# Substitutions in a minibinder against a Larkinella Uma2 family endonuclease

The target was a Uma2 family endonuclease from Larkinella.

Target sequence: METPTISQYELERGKPMPSKNHAIIQSRLIIAFAKLTGDRFTILSEISVDLPTGGVVPDIALYPPTSYEAFNDEVEMTTPPLCAIEIISPSQNNQQFIKKAENYFKAGTRSCWVVDPVFRQIHVFDSPEQYQTFQAGREDTLIDRVMDIRLSLQEIFK

Starting minibinder: GFEKTKELYKEVLELKEEGDLEEAYEVAIELIEELMSKVDKDDDIYKAAKFRKKNLIEAKENGLLTFDMIISAVKEVMKLVKELENQ

Structure prediction before any mutation:
């Protein structure tokens, strides 16, 4: 029997396999969030989220504090994250992220980040239509006022 | 359909090989605007092209523009063209 086509991962996850740069940025963001937010949020990666608008798998999601429970597990989150972080891969269209941001906010998410590794930019949305762009090389500090997060762009894009 | 858009894409690649950043940028903006002119303003494809155009302009205005940004933007727009051709 032949193996599945190269698109099997994409069919199951609804997104491409992460590139090297995508994975580096994702790891650096998780580390930064852990240092900056302490116990204010539970940081989840690659978690399935069942929104009224359909299922999504954000690269990183910030949730209210929750516990690891060996006998009480959830395959999918049924509540939206407080903040969803999406990192653009070279094979993706930004159309998908614009639609994802709309869906997150419609479901109740309070902030959404779209991270562009090539432009070395992070677009921080506080609504489907309102965002601020933070550019490495222009400024060093990203400020998300909704989540009360201050983050070094140089730490992320070095 | 998208013959002009495809010609502009080839021109951007040539200008990159020649090392002409400013002209590659100008042609890239023209390419994105050409796609936008063929799609309804309420279409998600139009919105995606407009978003990328804005990001590219901001990079240039801040003196941070690179060929990698230009190429990434035009490749993304060409994926949108491919989607339209397959509808």
């Amino acid at each position: 029997m032949e193996t599945p086509t190269i698109s099997q991962y994409e069919l199951e996850r609804g997104k491409p396999m992460p590139s090297k740069n995508h994975a580096i940025i994702q790891s650096r963001l998780i580390i930064a969030f852990a240092k900056l937010t302490g116990d204010r949020f539970t940081i989840l990666s690659e978690i399935s989220v069942d929104l009224p608008t359909g299922g999504v798998v954000p690269d990183i999601a910030l949730y209210p504090p929750t516990s690891y429970e060996a006998f009480n597990d959830e395959v999918e989150m049924t509540t939206p994250p407080l903040c969803a972080i999406e990192i653009i891969s070279p094979s993706q269209n930004n159309q998908q992220f614009i639609k994802k941001a709309e869906n997150y906010f419609k479901a109740g998410t309070r902030s959404c980040w779209v991270v562009d590794p090539v432009f070395r930019q992070i677009h921080v949305f506080d609504s489907p239509e309102q965002y601020q762009t933070f550019q490495a090389g222009r400024e060093d500090t990203l400020i998300d006022r909704v989540m009360d997060i201050r983050l070094s762009l140089q730490e992320i894009f070095k | 359909g998208f013959e002009k858009t495809k010609e502009l894409y080839k021109e951007v690649l040539e200008l990159k090989e020649e090392g002409d950043l400013e002209e590659a940028y100008e042609v890239a903006i023209e390419l994105i605007e050409e796609l936008m002119s063929k799609v309804d303003k309420d279409d998600d494809i139009y919105k995606a092209a407009k978003f990328r155009k804005k990001n590219l302009i901001e990079a240039k205005e801040n003196g941070l523009l690179t060929f990698d940004m230009i190429i990434s933007a035009v490749k993304e727009v060409m994926k949108l063209v491919k989607e339209l051709e397959n509808q």

All structures were computed models of the complex, and all binding outcomes were predicted from them rather than measured.

## Asp44→Tyr/Ala48→Thr/Asn55→Ser

This variant combined three substitutions in the binder's third helix. Asp44 and Ala48 lay against target Gln95, the Ala48 backbone hydrogen-bonded to target Asn94, and Asn55 touched target Phe119.

The variant came out ahead in the prediction and became the parent, the best design so far. Tyr44 additionally reached target Lys99, Thr48 traded the backbone bond for packing on Asn94, and Ser55 added a hydrogen bond to target Gln121. Broader packing and the new bond may have helped, but no substitution could be credited alone.

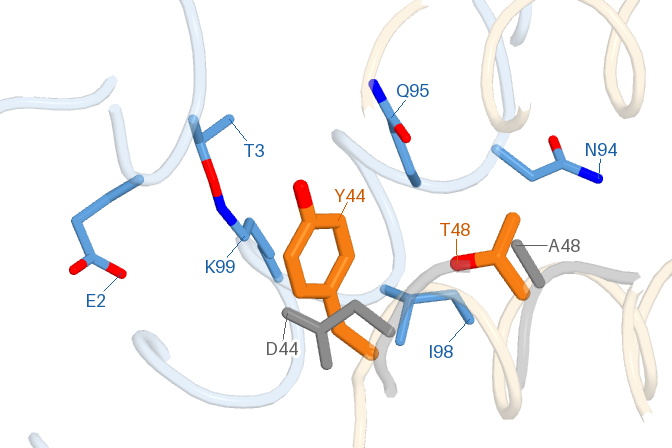
Asp44→Tyr/Ala48→Thr near target Asn94, Gln95, Ile98 and Lys99, with old side chains gray, new ones orange and target residues blue. The close-ups each come from a single predicted structure, whose polar contacts are dashed; only those that persist from model to model count as bonds in the text.

## Met78→Leu

Met78, in the binder's fourth helix, had no steady target contact. Leucine left predicted binding essentially unchanged, and the parent was kept. It too made no lasting contact, consistent with a conservative exchange outside the interface.

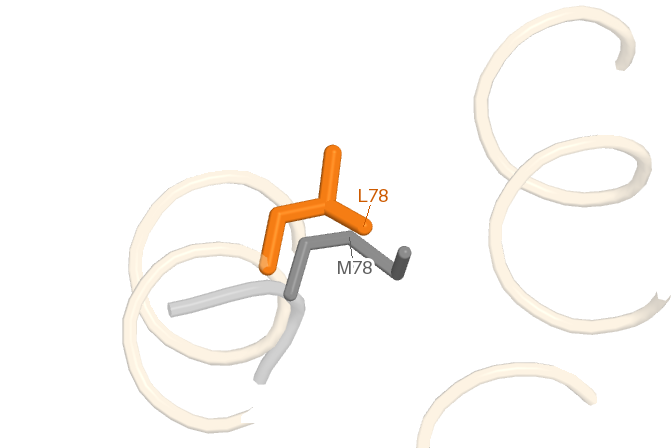
Met78→Leu, with no target residue close enough to be drawn.

## Asn62→Ala

Late in the third helix, binder Asn62 touched and hydrogen-bonded to target Arg138. Alanine produced a large predicted gain and was carried forward. It kept the packing without the hydrogen bond, so the contacts did not readily explain the gain. Alanine's helix preference may have contributed, and an exposed hydrogen bond is often worth little because water competes for it.

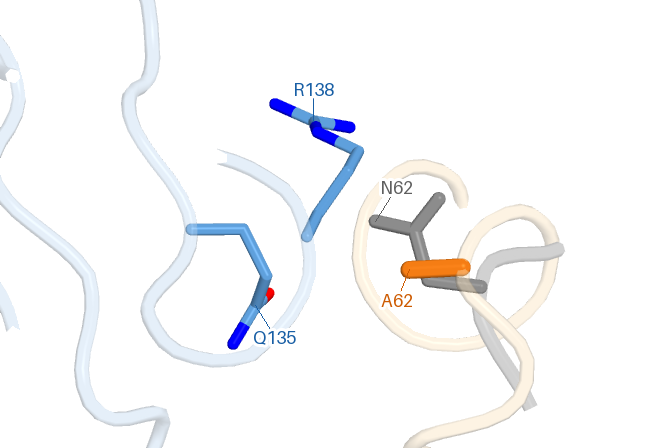
Asn62→Ala beside target Gln135 and Arg138.

## Leu56→Tyr

Binder Leu56, also in the third helix, rested on target Phe119. The tyrosine variant was predicted to bind worse and was discarded. Tyr56 still met Phe119, but binder Ser55 lost both its contact with that ring and its hydrogen bond to target Gln121. The bulkier side chain probably disturbed its neighbor's fit.

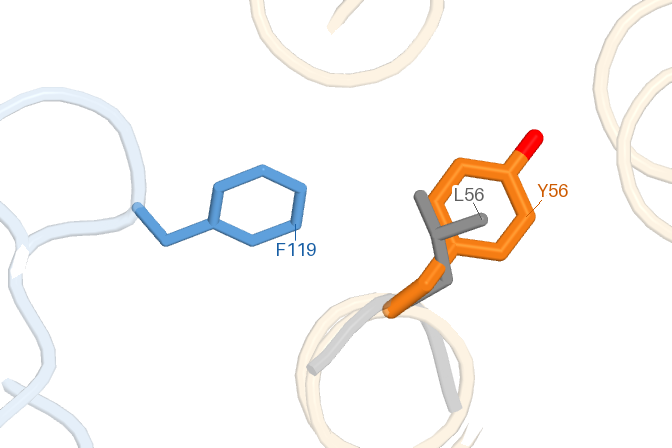
Leu56→Tyr beside target Phe119.

## Lys47→Asn

From the third helix, binder Lys47 formed a salt bridge with target Glu102. With asparagine the design came out behind in the prediction, so lysine stayed. The shorter, neutral side chain lost the bridge and only grazed target Ile98. That may have mattered in this parent, although the contacts alone did not establish the cause.

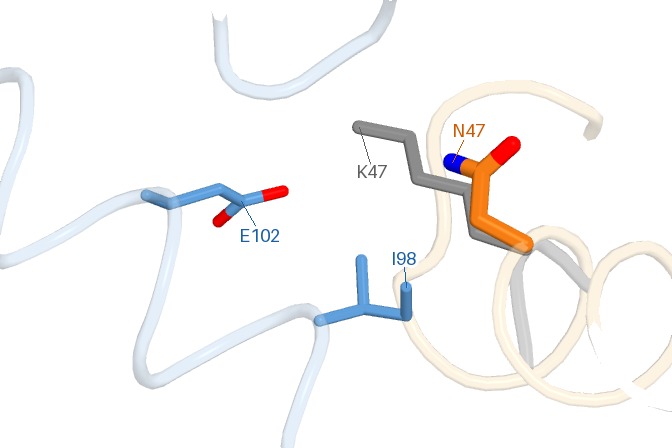
Lys47→Asn near target Ile98 and Glu102.

## Arg52→Phe

Binder Arg52, midway along the third helix, formed a salt bridge with target Asp116. Phenylalanine brought a predicted gain, and this variant became the parent. Phe52 packed against target Phe97, while binder Ser72 and Ala73 gained contacts with target Val118 and Phe119, respectively. An aromatic ring plausibly suited this largely hydrophobic patch better than a charge, which is costly to strip of water.

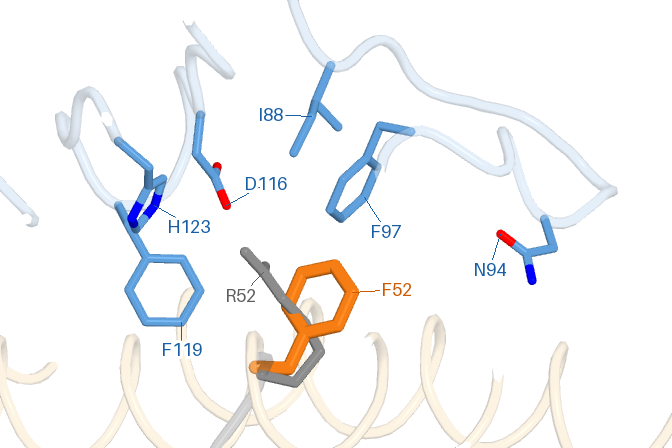
Arg52→Phe among target Phe97, Asp116, Phe119 and His123.

## Ser55→Pro

Binder Ser55 touched target Phe119 and hydrogen-bonded to target Gln121 through both side chain and backbone. The predicted loss with proline was large, and serine was retained. Pro55 kept the packing and backbone bond but lacked the hydroxyl. Binder Phe51 and Phe52 also left target Phe97, and binder Ser72 left target Val118. Proline, having no amide hydrogen, probably distorted the helix that positioned the aromatic rings.

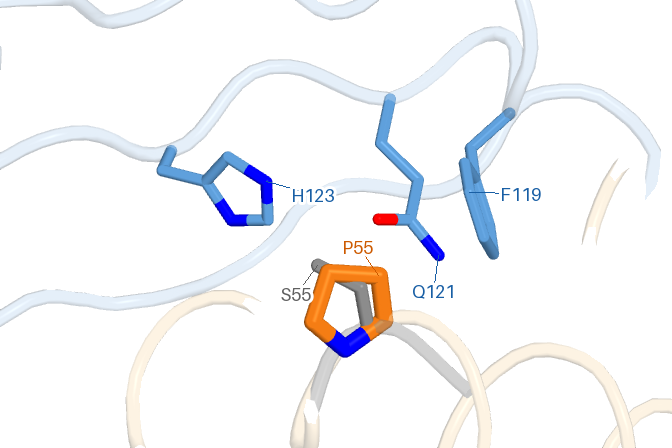
Ser55→Pro near target Phe119, Gln121 and His123.

## Lys50→Glu

Binder Lys50, in the third helix, only brushed target Tyr131. Reversing its charge made no clear difference to the prediction, and the parent stood. Glu50 had no steady target contact, suggesting a peripheral position.

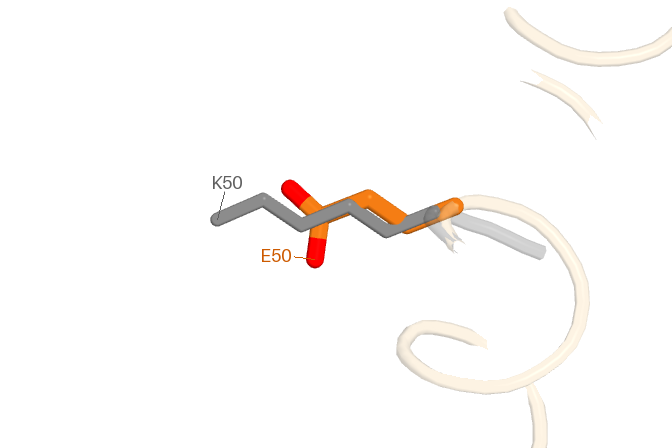
Lys50→Glu, with no target residue within drawing distance.

## Lys47→Ser

In the current parent, binder Lys47 lay on target Ile98 and formed salt bridges with target Glu102 and Glu129. The serine variant came out level in the prediction and was not adopted. Ser47 lost the bridges and scarcely reached Ile98, so charge pairing appeared dispensable here. The contacts did not explain why asparagine had fared worse, though that comparison had used an earlier parent.

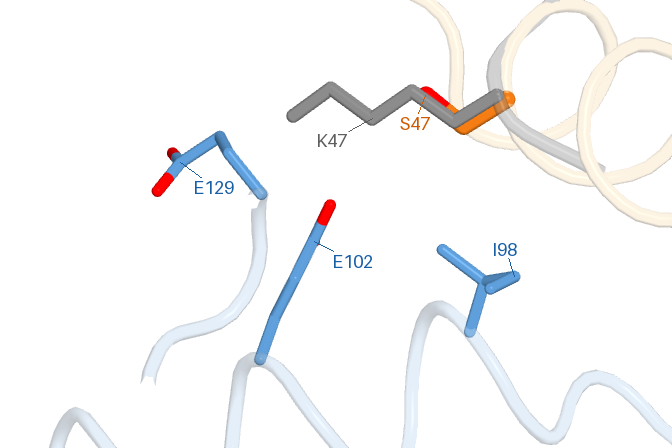
Lys47→Ser near target Ile98, Glu102 and Glu129.

## Glu58→Thr

Binder Glu58, in the third helix, touched target Thr133 and formed a salt bridge with target Arg138. Threonine gave neither a predicted gain nor a loss, so glutamate remained. Thr58 made only glancing contact with target Gln121, Thr133, Gln135 and Arg138, implying that the bridge had contributed little overall.

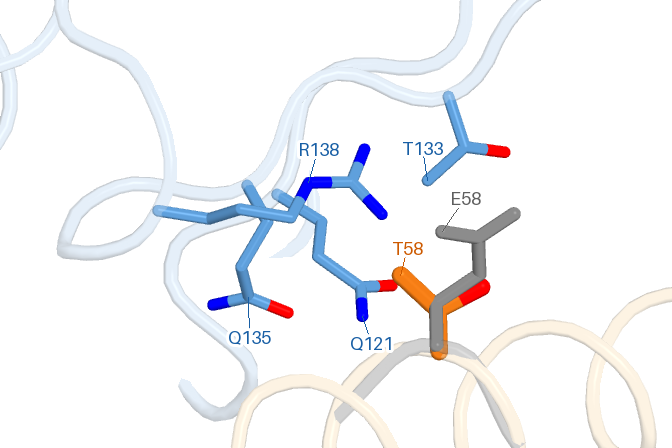
Glu58→Thr near target Gln121, Thr133, Gln135 and Arg138.

## Lys47→Arg

Arginine replaced binder Lys47, which contacted target Ile98, Glu102 and Glu129. Predicted binding was about the same, and the parent was kept. Arg47 preserved the Ile98 contact and the Glu102 bridge but not the Glu129 bridge. As with serine, the particular charge pairing seemed to matter little in this parent.

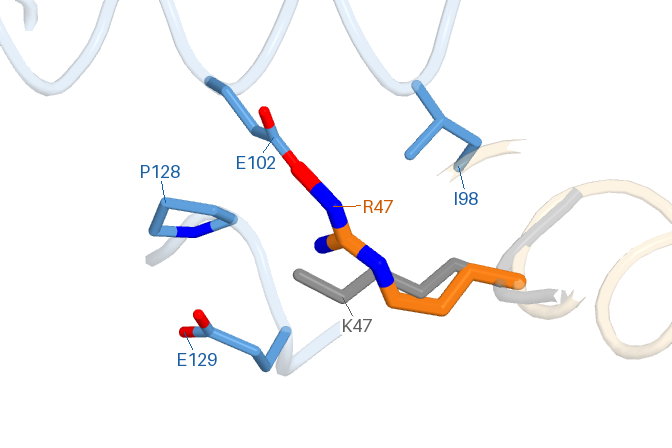
Lys47→Arg near target Ile98, Glu102 and Glu129.

## Lys54→Tyr

Binder Lys54, in the third helix, lay along target Tyr131 and hydrogen-bonded to its backbone. The tyrosine variant was predicted to bind about as well and was not carried forward. Tyr54 lost the bond and barely met Tyr131, suggesting that the lysine contacts were modest and that the ring found no useful packing.

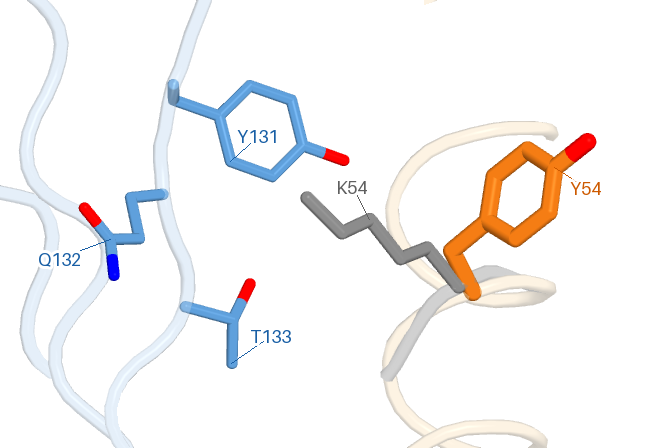
Lys54→Tyr beside target Tyr131, Gln132 and Thr133.

## Met69→Ile

From the fourth helix, binder Met69 packed against target Phe119. Isoleucine led to a predicted loss and was dropped. Ile69 still touched the ring, but binder Ala59 no longer did. The stiffer, β-branched side chain may have fitted around Phe119 less well than flexible methionine.

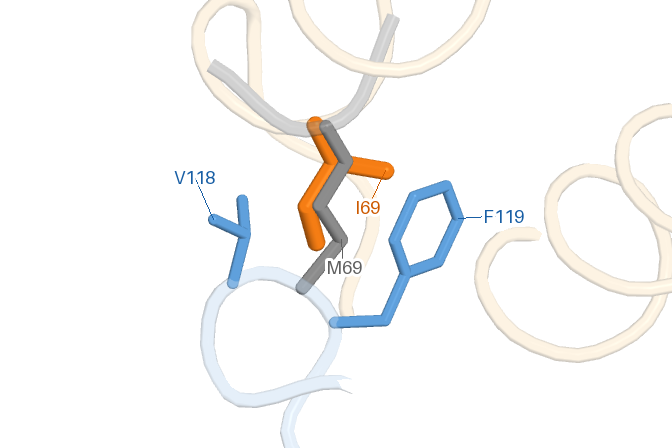
Met69→Ile beside target Val118 and Phe119.

## Lys50→Leu

Binder Lys50, in marginal contact with target Tyr131, was changed to leucine. The prediction hardly moved, and lysine was retained. Leu50 had no steady target contact, so its hydrophobic surface apparently found no partner. Binder Lys54 lost its hydrogen bond to the Tyr131 backbone without evident cost.

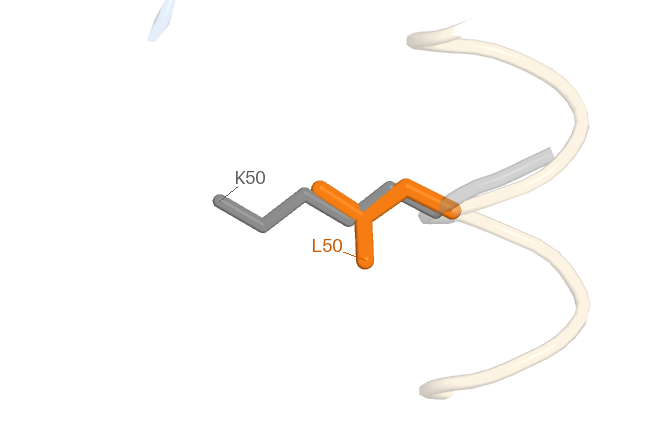
Lys50→Leu, with no target residue near enough to be shown.

## Lys50→Asn

Asparagine was also placed at binder position 50, where lysine had skimmed target Tyr131. This variant tied with the parent in the prediction and was set aside. Asn50 made no persistent target contact, and binder Lys54 lost its bond and packing with Tyr131. Both positions therefore seemed peripheral.

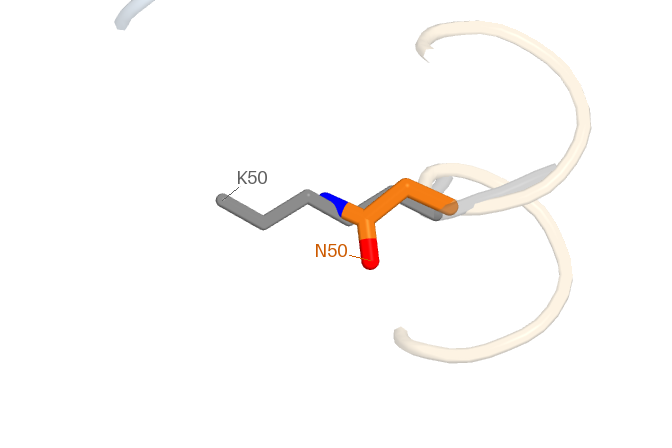
Lys50→Asn, with no target residue in drawing range.

## The final design and the target's preferences

The best design carried Asp44→Tyr/Ala48→Thr/Arg52→Phe/Asn55→Ser/Asn62→Ala. It was predicted to bind far better than the starting design, with a confidently modeled interface.

Final sequence: GFEKTKELYKEVLELKEEGDLEEAYEVAIELIEELMSKVDKDDYIYKTAKFFKKSLIEAKEAGLLTFDMIISAVKEVMKLVKELENQ

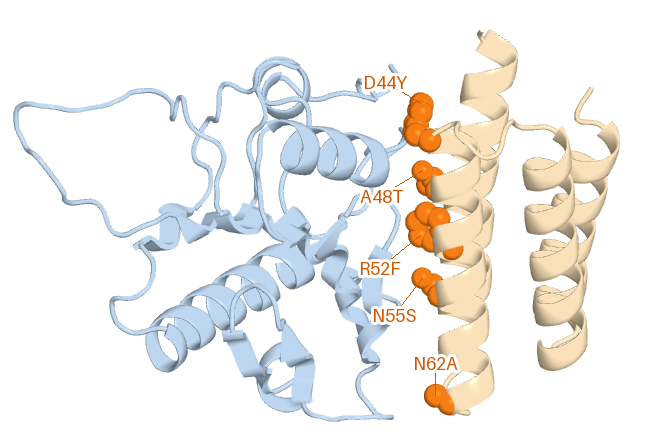
The final complex, with the target pale blue, the binder pale orange and side chains that differ from the start as orange spheres.

The predictions favored a hydrophobic center presented by an intact third helix. Binder Phe51, never substituted, contacted target Phe97, Ile98, Val114, His123, Phe125 and Tyr131, and an aromatic ring at position 52 was preferred to arginine. Target Phe119 was surrounded by binder Ser55, Leu56, Ala59, Met69 and Ala73. Shape appeared important there, with leucine favored at 56 and unbranched methionine at 69. Small alanine was strongly favored over asparagine at 62, beside target Arg138. Ser55, bonded to target Gln121, and Tyr44, against target Lys99, were supported only as part of a joint change with Thr48.

Polar contacts at the rim counted for less. Binder positions 50, 54, 58 and 78 tolerated the substitutions tried, and position 47 accepted serine or arginine. The predictions argued against proline at 55, tyrosine at 56, isoleucine at 69 and, in an earlier parent, asparagine at 47. Overall, they favored a close nonpolar fit around target Phe97 and Phe119 over preserving every salt bridge or hydrogen bond.